Biochemist: Which surface of the target does the binder cover? We have a squalene cyclase C-terminal domain-containing protein from Verrucomicrobiales and a 92-residue minibinder.

Target: MKAALEWLGNNYTVDENPGMGAEGLFYYYHTMAKALATAGIDQLKTKSGAVNWTAELSHKLIILQNSDGSWANTVSGRWMESDPVLVTAYTVLALEQVYRAMK

Starting binder: MLKKELEEKLKEAEDKAEELYELLNSNEGKIEEAIHNMLMRTLNYFINVIKEIKSIDDDDEEALAIYIEILEIIEEGLNALEDLFERAREKN

Backbone model:
């Protein structure tokens, strides 16, 4: 857990899967949210300062929602992320973790 | 039989979606508008997929198994959506 949190602090972004661009983006969102919420972190230390990741990720996911209410990876289908039913369920699970961690 | 299992999964998903639809509509204004709208759009997406599966008349056992699997994913998503709404309401 500590090494993963240090890696997140050094690599944090909501704009890509760090080092992988759009590949596995929604998997990254869920994995990141679960790790930070489990660690009880609302303010993540990054090399550019403390970040309110719950606000940033929730806002990003609202913007990314398709007009039909789904989420899907329109750039990469890797890890089945072109399947909107699966990705939409993953995204709801990520948002659960956002609210679990939110103060 | 898979047809009977599909019918049971459809009813379960429909009942959960209807219950959640009533919950969200009865509690408009209890959470931030942007979040509420996102939850409603997500729920509508799941409802539309359920309706699409319900309209299919298929006897292929492998196809029926896939529809059942999709409905299981949707039901997990609906349960998560309800929990998300309750957590958002607690924060407001």
């Amino acid at each position: 857990m500590k090494a993963a949190l240090e890696w997140l602090g050094n690599n944090y972004t909501v704009d890509e899967n760090p080092g992988m661009g759009a590949e596995g983006l929604f998997y990254y969102y869920h994995t990141m949210a679960k790790a930070l919420a489990t660690a009880g972190i609302d303010q993540l230390k990054t090399k550019s300062g403390a970040v309110n990741w719950t606000a940033e990720l929730s806002h990003k996911l609202i913007i990314l929602q398709n007009s039909d209410g789904s989420w899907a990876n329109t750039v990469s289908g890797r890890w089945m992320e072109s399947d909107p039913v699966l990705v939409t369920a993953y995204t709801v699970l990520a948002l659960e973790q956002v609210y679990r961690a939110m103060k | 039989m898979l047809k009977k299992e599909l019918e049971e999964k459809l009813k379960e998903a429909e009942d959960k979606a209807e219950e959640l639809y009533e919950l969200l509509n009865s509690n408009e204004g209890k959470i931030e508008e942007a979040i509420h709208n996102m939850l409603m759009r997500t729920l509508n997406y799941f409802i539309n997929v359920i309706k699409e599966i319900k309209s299919i008349d298929d006897d292929d056992e492998e196809a029926l198994a896939i529809y059942i699997e999709i409905l299981e994913i949707i039901e997990e998503g609906l349960n998560a959506l309800e929990d998300l709404f309750e957590r958002a309401r607690e924060k407001n």

Structural biologist: A largely hydrophobic helical face, running from target Val85 to Tyr99, and a neighbouring loop from Gln65 to Trp71. The binder lays its second and third helices across them. Nothing here is measured: every structure and every effect on binding is a model's prediction.

Biochemist: Each round mutates the incumbent, the best binder so far. How would you label isoleucine 35 to tyrosine, isoleucine 73 to glutamate, aspartate 83 to lysine and arginine 87 to glutamine: beneficial, detrimental or neutral?

Structural biologist: Detrimental, as predicted. Binder Tyr35 gains a hydrogen bond to target Ser58, and Lys83 removes a like-charge pairing with target Glu96. But position 73 trades hydrophobic contact with target Val85 and Leu86 for a negative charge near the target's Asp83, and Gln87 only grazes target Tyr99. Those costs may outweigh the gains.

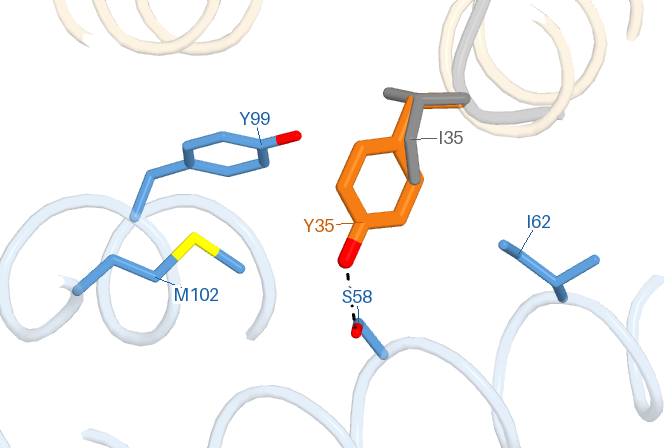
Isoleucine 35 to tyrosine near target Ser58 and Tyr99, with the old side chain gray, the new one orange and target residues blue. Dashes in these pictures mark polar contacts in a single prediction; the description keeps to bonds found in a majority of the models.

Biochemist: Are glutamate 69 to methionine and lysine 91 to leucine neutral for binding?

Structural biologist: Yes, neutral in the model. Binder position 69 has no lasting contact either way. Leu91 gives up lysine's hydrogen bond to the target Met102 backbone but still lies against Tyr99 and Met102, and adds Lys103. The starting binder stays.

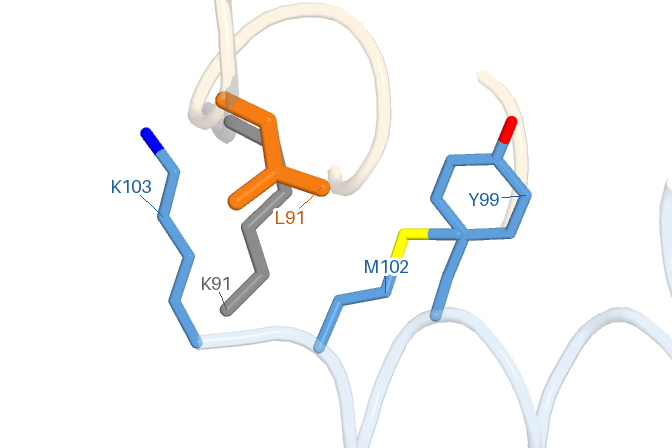
Lysine 91 to leucine beside target Tyr99, Met102 and Lys103.

Biochemist: Is the variant with glutamate 75 to isoleucine and leucine 84 to isoleucine worse than the incumbent?

Structural biologist: No, it is predicted to bind better, and both mutations carry forward. Binder position 75 makes no stable contact. In the third helix, Ile84 keeps leucine's contacts with target Leu95 and Tyr99 and adds Glu96. Binder Glu76 now reaches target Leu93, and binder Asp83 forms a salt bridge with target Arg100. The helix may sit more snugly, though neither mutation can take sole credit.

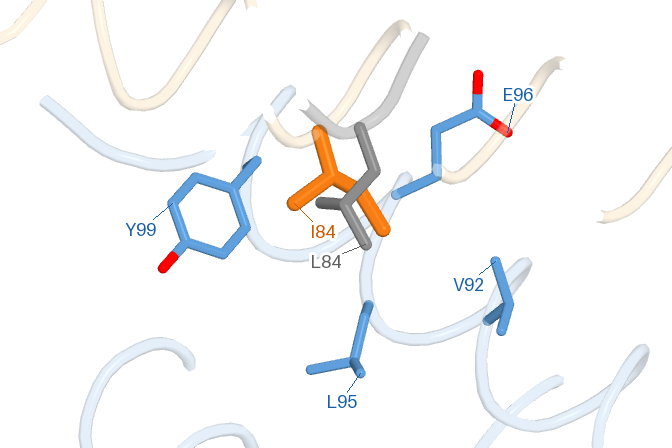
Leucine 84 to isoleucine among target Val92, Leu95, Glu96 and Tyr99.

Biochemist: Briefly, what do methionine 38 to tyrosine and tyrosine 45 to phenylalanine do to binding?

Structural biologist: They are expected to impair it. Both lie in the second helix. Binder Tyr38 loses methionine's contact with target Trp71 and its backbone hydrogen bond to Gln65. Phe45 keeps the ring's packing but cannot hydrogen-bond to the target Val85 backbone. Either loss could matter.

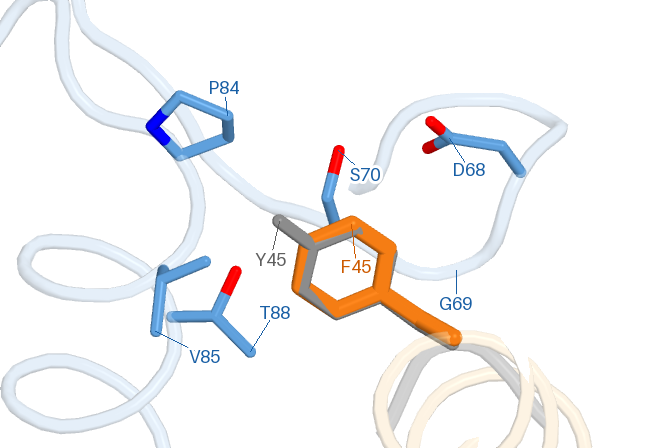
Tyrosine 45 to phenylalanine between target Asp68, Gly69, Ser70 and Pro84, Val85, Thr88.

Biochemist: Does it bind better with arginine 41 to lysine and tyrosine 45 to phenylalanine?

Structural biologist: No, the prediction is about the same. Binder Lys41 loses arginine's hydrogen bond to target Gln65 but lies along the loop, and Phe45 again keeps the ring contacts. So the hydroxyl looks dispensable, which casts suspicion on Tyr38 in the previous round.

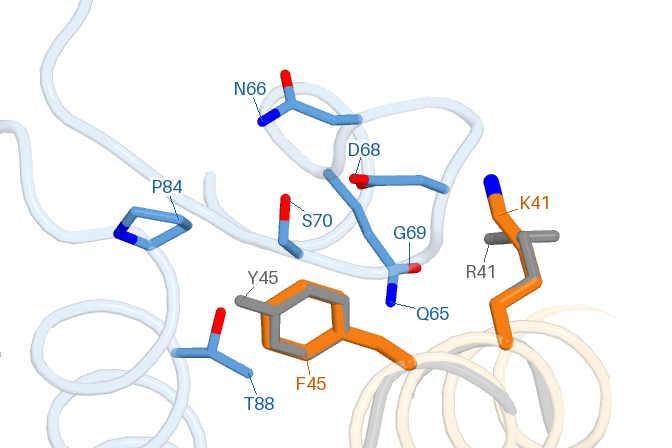
Tyrosine 45 to phenylalanine and arginine 41 to lysine near target Gln65, Asp68 and Pro84.

Biochemist: Which label fits arginine 41 to methionine with tyrosine 45 to glutamate?

Structural biologist: Detrimental, by prediction. Binder Met41 touches the same loop residues as lysine did. Glu45, however, loses target Pro84, Val85 and Thr88 and puts a negative charge near Asp68. Lost packing plus repulsion is the likely cause.

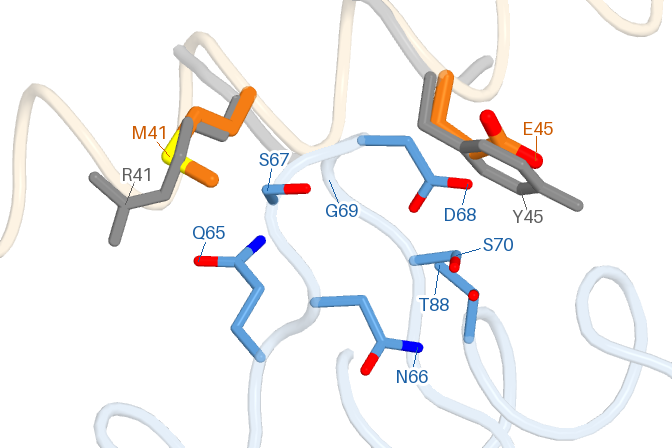
Tyrosine 45 to glutamate and arginine 41 to methionine near target Gln65, Asp68 and Ser70.

Biochemist: Is it neutral to combine methionine 38 to leucine, isoleucine 70 to glutamine, aspartate 83 to serine and lysine 91 to leucine?

Structural biologist: No, it is predicted to be beneficial, and all four join the incumbent. Binder Leu38 preserves the contacts with target Ile62, Trp71 and Leu95, while position 70 still only brushes Val85. Ser83 gives up the salt bridge to target Arg100 but replaces repulsion from Glu96 with a hydrogen bond. Leu91 rests on target Tyr99 and Met102, and binder Arg87 leaves the like-charged Arg100 to hydrogen-bond with their backbones. Relief of charge conflicts is plausible, but no mutation is isolated.

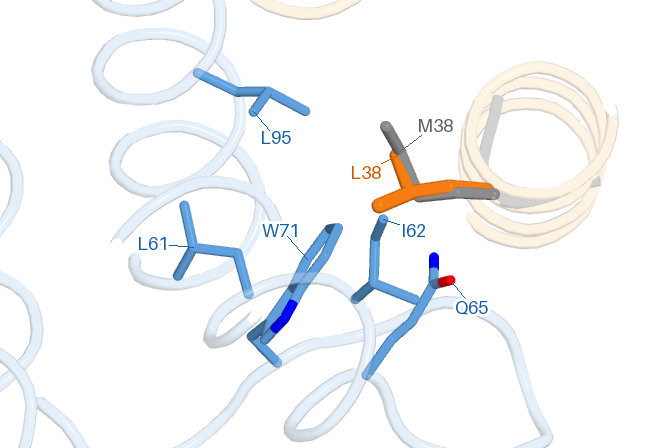
Methionine 38 to leucine among target Ile62, Gln65, Trp71 and Leu95.

Biochemist: Is binding worse with threonine 42 to isoleucine, tyrosine 45 to methionine, arginine 87 to methionine and leucine 91 to serine?

Structural biologist: Yes, far worse in the model. Binder Ile42 cannot make threonine's hydrogen bond to target Gln65, and Met45 loses Asp68, Gly69 and the bond to Val85. Binder Met87 forfeits arginine's backbone bonds, and little Ser91 loses contact. Both helices give up anchors, so the blame may be shared.

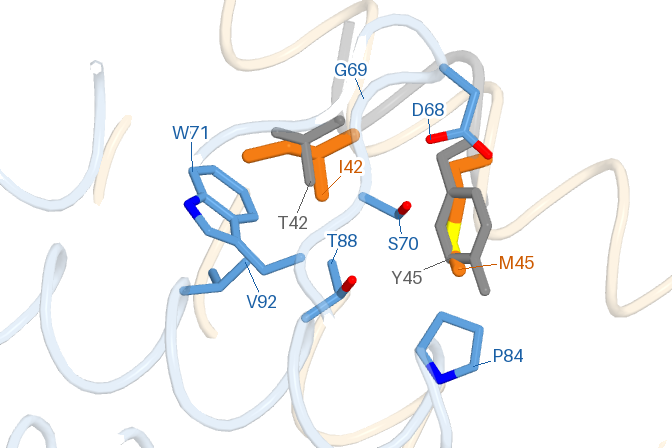
Tyrosine 45 to methionine and threonine 42 to isoleucine near target Ser70, Trp71, Thr88 and Val92.

Biochemist: In brief, alanine 34 to arginine and isoleucine 84 to lysine?

Structural biologist: They impair predicted binding severely. Binder position 34 just skims target Ile62 either way. Lys84 loses target Val92 and Glu96, and binder Ser83 loses its hydrogen bond. A charge against hydrophobic Leu95 and Tyr99 is probably costly.

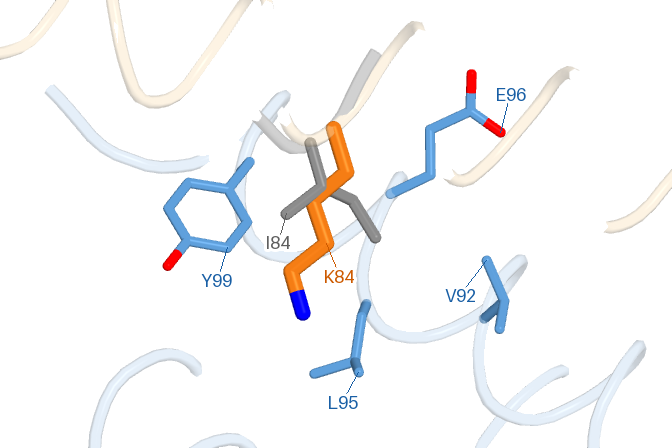
Isoleucine 84 to lysine among target Val92, Leu95, Glu96 and Tyr99.

Biochemist: Is binding better with asparagine 37 to serine, arginine 41 to lysine, asparagine 48 to arginine and isoleucine 84 to threonine?

Structural biologist: No, it is modelled as about the same. Binder Ser37 stays clear, Lys41 keeps target Gln65, and Arg48 grazes Asp68. Thr84 loses target Val92 but holds Leu95 and Tyr99 and hydrogen-bonds to the Glu96 backbone. Uncharged and branched like isoleucine, it seems an adequate substitute.

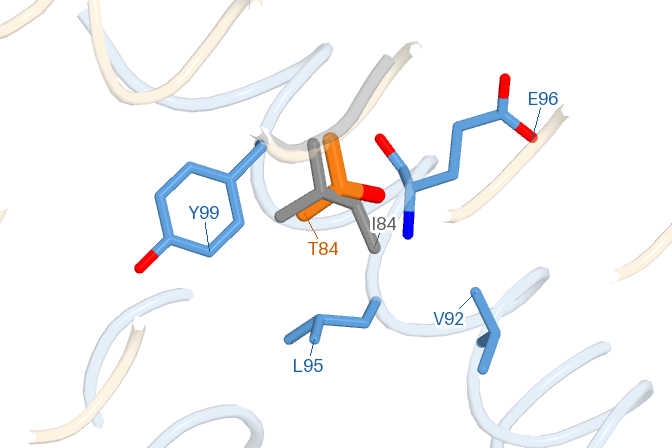
Isoleucine 84 to threonine beside target Val92, Leu95, Glu96 and Tyr99.

Biochemist: What label goes on arginine 41 to lysine with glutamate 69 to methionine?

Structural biologist: Neutral, computationally. Binder Lys41 retains the positive charge and the contact with target Gln65, adding Ser67. Position 69 remains off the interface.

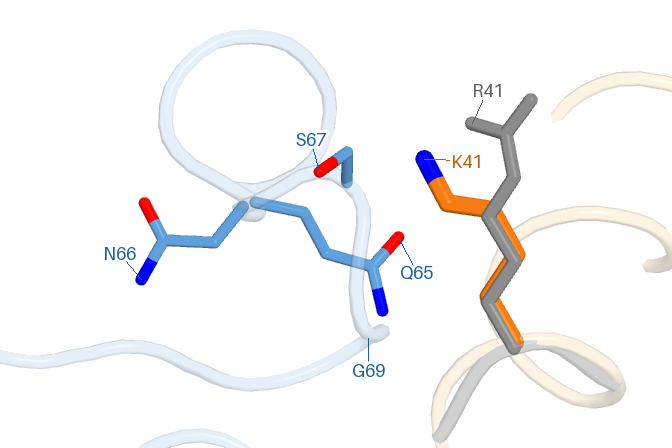
Arginine 41 to lysine by target Gln65, Asn66, Ser67 and Gly69.

Biochemist: Are tyrosine 45 to phenylalanine and glutamate 52 to arginine neutral?

Structural biologist: Yes, predicted neutral. Binder position 52 engages nothing with either charge, making this a fairly clean test of Phe45. Its ring still spans the target's loop and helix, with no evident cost from the missing hydrogen bond.

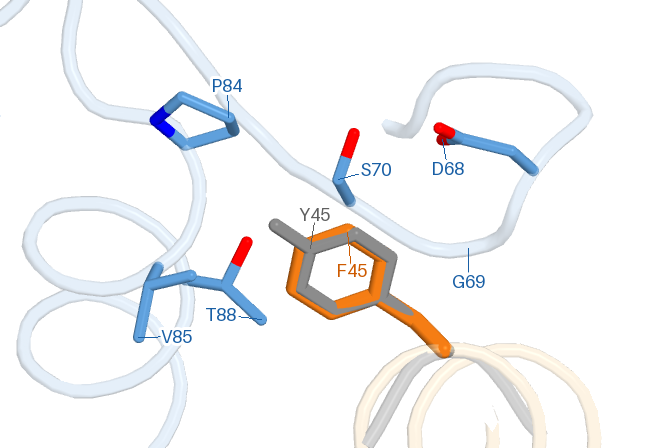
Tyrosine 45 to phenylalanine against target Asp68, Ser70, Pro84 and Thr88.

Biochemist: Do leucine 38 to phenylalanine, tyrosine 45 to phenylalanine, phenylalanine 46 to leucine and serine 83 to isoleucine make it worse than the incumbent?

Structural biologist: No, the model has them equivalent. Binder Phe38 keeps target Ile62, Trp71 and Leu95, and Phe45 packs as before, though Leu46 nearly loses Thr88. Ile83 swaps serine's hydrogen bond for packing on target Glu96 and Arg100, so that bond appears optional.

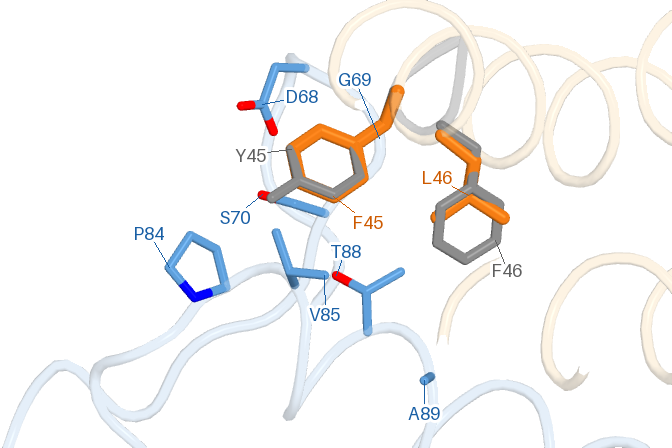
Tyrosine 45 to phenylalanine and phenylalanine 46 to leucine near target Pro84, Val85, Thr88 and Ala89.

Biochemist: Briefly, alanine 34 to glutamine, isoleucine 35 to methionine, leucine 38 to tyrosine and isoleucine 84 to leucine?

Structural biologist: They impair binding, the model says. Binder Gln34 loses a marginal contact with target Ile62, which Met35 picks up. Tyr38 loses target Trp71 and Leu95, and Leu84 loses Val92. Since phenylalanine was tolerated at binder 38, tyrosine's hydroxyl may suit that hydrophobic patch poorly, though reverting position 84 could contribute.

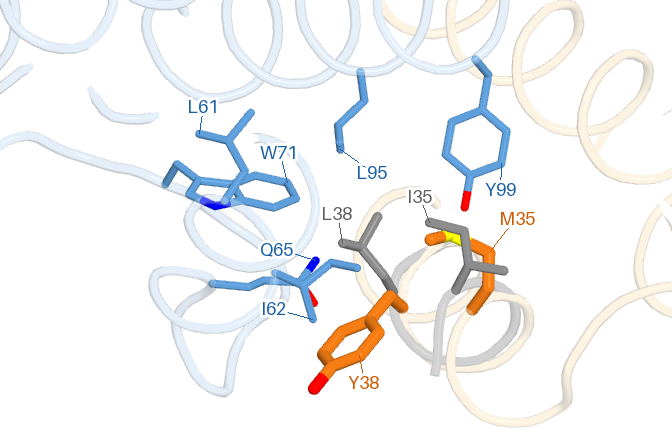
Leucine 38 to tyrosine and isoleucine 35 to methionine near target Ile62, Trp71, Leu95 and Tyr99.

Biochemist: Does it bind better with arginine 41 to lysine, tyrosine 45 to leucine, arginine 87 to phenylalanine and alanine 88 to glutamine?

Structural biologist: No, it is predicted to be far worse. Binder Lys41 shifts from target Gln65 to Gly69, and Leu45 loses Asp68, Pro84 and Val85. Binder Phe87 and Gln88 still touch target Tyr99, but arginine's backbone bonds are gone. As in round eight, the ring at 45 and the arginine at 87 vanish together, so their costs cannot be separated.

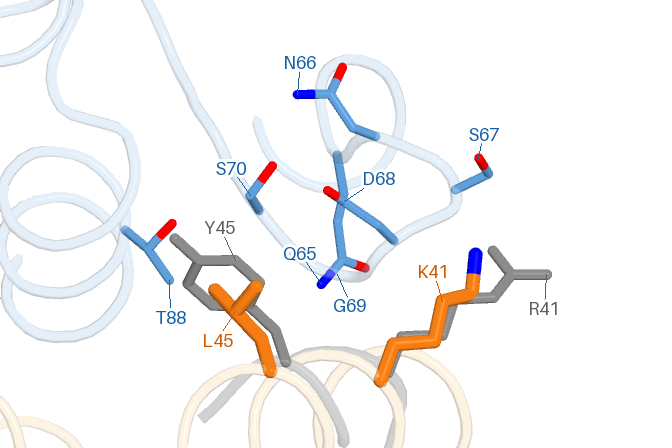
Tyrosine 45 to leucine and arginine 41 to lysine near target Gln65, Gly69, Ser70 and Thr88.

Biochemist: And the label for arginine 41 to lysine with tyrosine 45 to phenylalanine, on this incumbent?

Structural biologist: Predicted neutral again. Binder Lys41 lies on target Gln65 and Ser67, and Phe45 keeps tyrosine's packing, losing only the hydrogen bond.

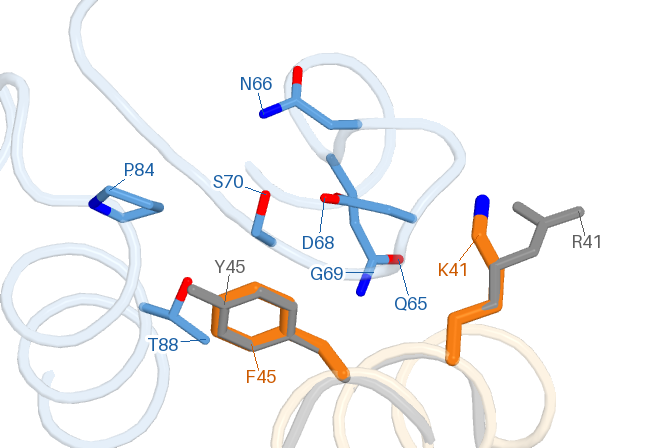
Tyrosine 45 to phenylalanine and arginine 41 to lysine beside target Gln65, Gly69, Pro84 and Thr88.

Biochemist: Is arginine 41 to lysine with asparagine 48 to arginine a neutral change?

Structural biologist: Yes, in the model. Binder Lys41 spreads along the target loop, and position 48, previously out of contact, hydrogen-bonds to the target Asp68 backbone. Such a peripheral bond may gain little over bonding to water.

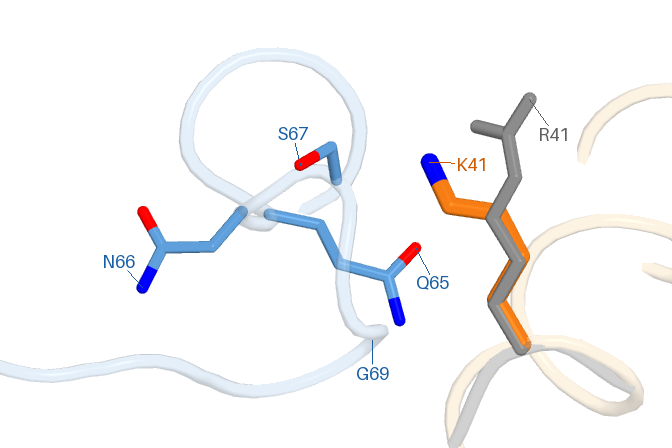
Arginine 41 to lysine along target Gln65, Ser67 and Gly69.

Biochemist: Is the variant with tyrosine 45 to arginine and glycine 77 to isoleucine worse?

Structural biologist: Yes, much worse by prediction. Binder Arg45 forms a salt bridge with target Asp68 but abandons Pro84, Val85 and Thr88. Ile77 adds packing on target Ala89 and Val92, though its bulk could push the helix away. The salt bridge seems a poor replacement for the ring.

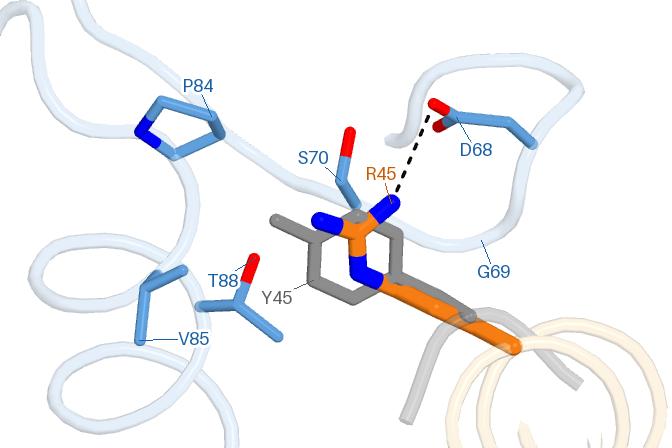
Tyrosine 45 to arginine near target Asp68, Pro84, Val85 and Thr88.

Biochemist: In short, isoleucine 35 to leucine, asparagine 37 to aspartate, glutamine 70 to histidine and isoleucine 84 to threonine?

Structural biologist: No appreciable predicted effect. Binder Leu35 keeps target Tyr99, Asp37 stays clear, and His70 touches target Val85 and hydrogen-bonds to the target's Asp83. Binder Thr84 loses target Val92 and Glu96 but holds Leu95 and Tyr99. Small gains and losses may cancel.

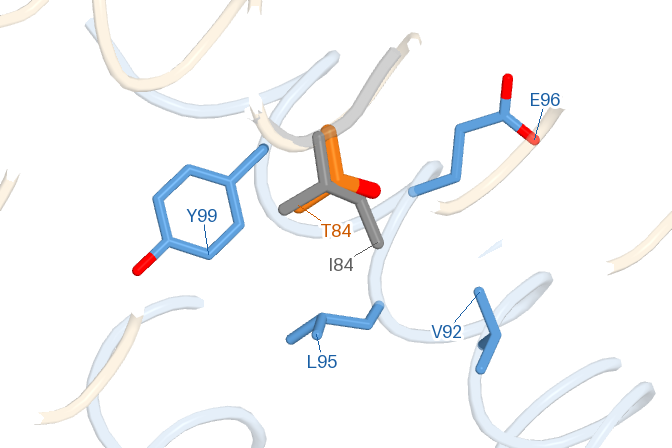
Isoleucine 84 to threonine among target Val92, Leu95, Glu96 and Tyr99.

Biochemist: Which design is best overall?

Structural biologist: The incumbent from round seven, which combines that round's mutations with round three's. It is predicted to bind better than the start, with a confidently modelled interface.

Final binder: MLKKELEEKLKEAEDKAEELYELLNSNEGKIEEAIHNLLMRTLNYFINVIKEIKSIDDDDEEALAIYIEQLEIIIEGLNALESIFERARELN

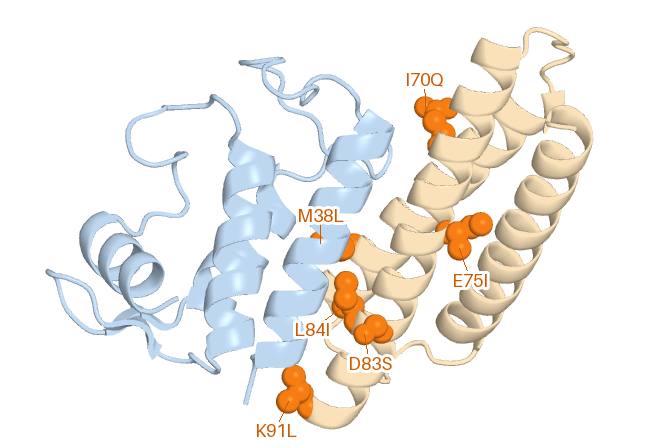
The whole final complex, with the target pale blue, the binder pale orange and side chains that differ from the start as orange spheres.

Biochemist: So what does this target want from a binder?

Structural biologist: The predictions favor tyrosine or phenylalanine at binder 45, bridging the target's Asp68 loop and Pro84, Val85 and Thr88. Binder 38 suits leucine, methionine or phenylalanine against target Ile62, Trp71 and Leu95. Binder 84 suits isoleucine, or threonine, against target Leu95 and Tyr99. Less certainly, they favor an uncharged binder 83 beside target Glu96, Thr42 bonding to target Gln65, and Arg87 and Leu91 at target Tyr99 and Met102. Binder 41 takes arginine or lysine.

They disfavor non-aromatic residues at binder 45, tyrosine at 38 and lysine at 84, although each came with other mutations. Extra polar contacts at the edge bring no clear predicted gain, and seem not to make up for lost hydrophobic packing.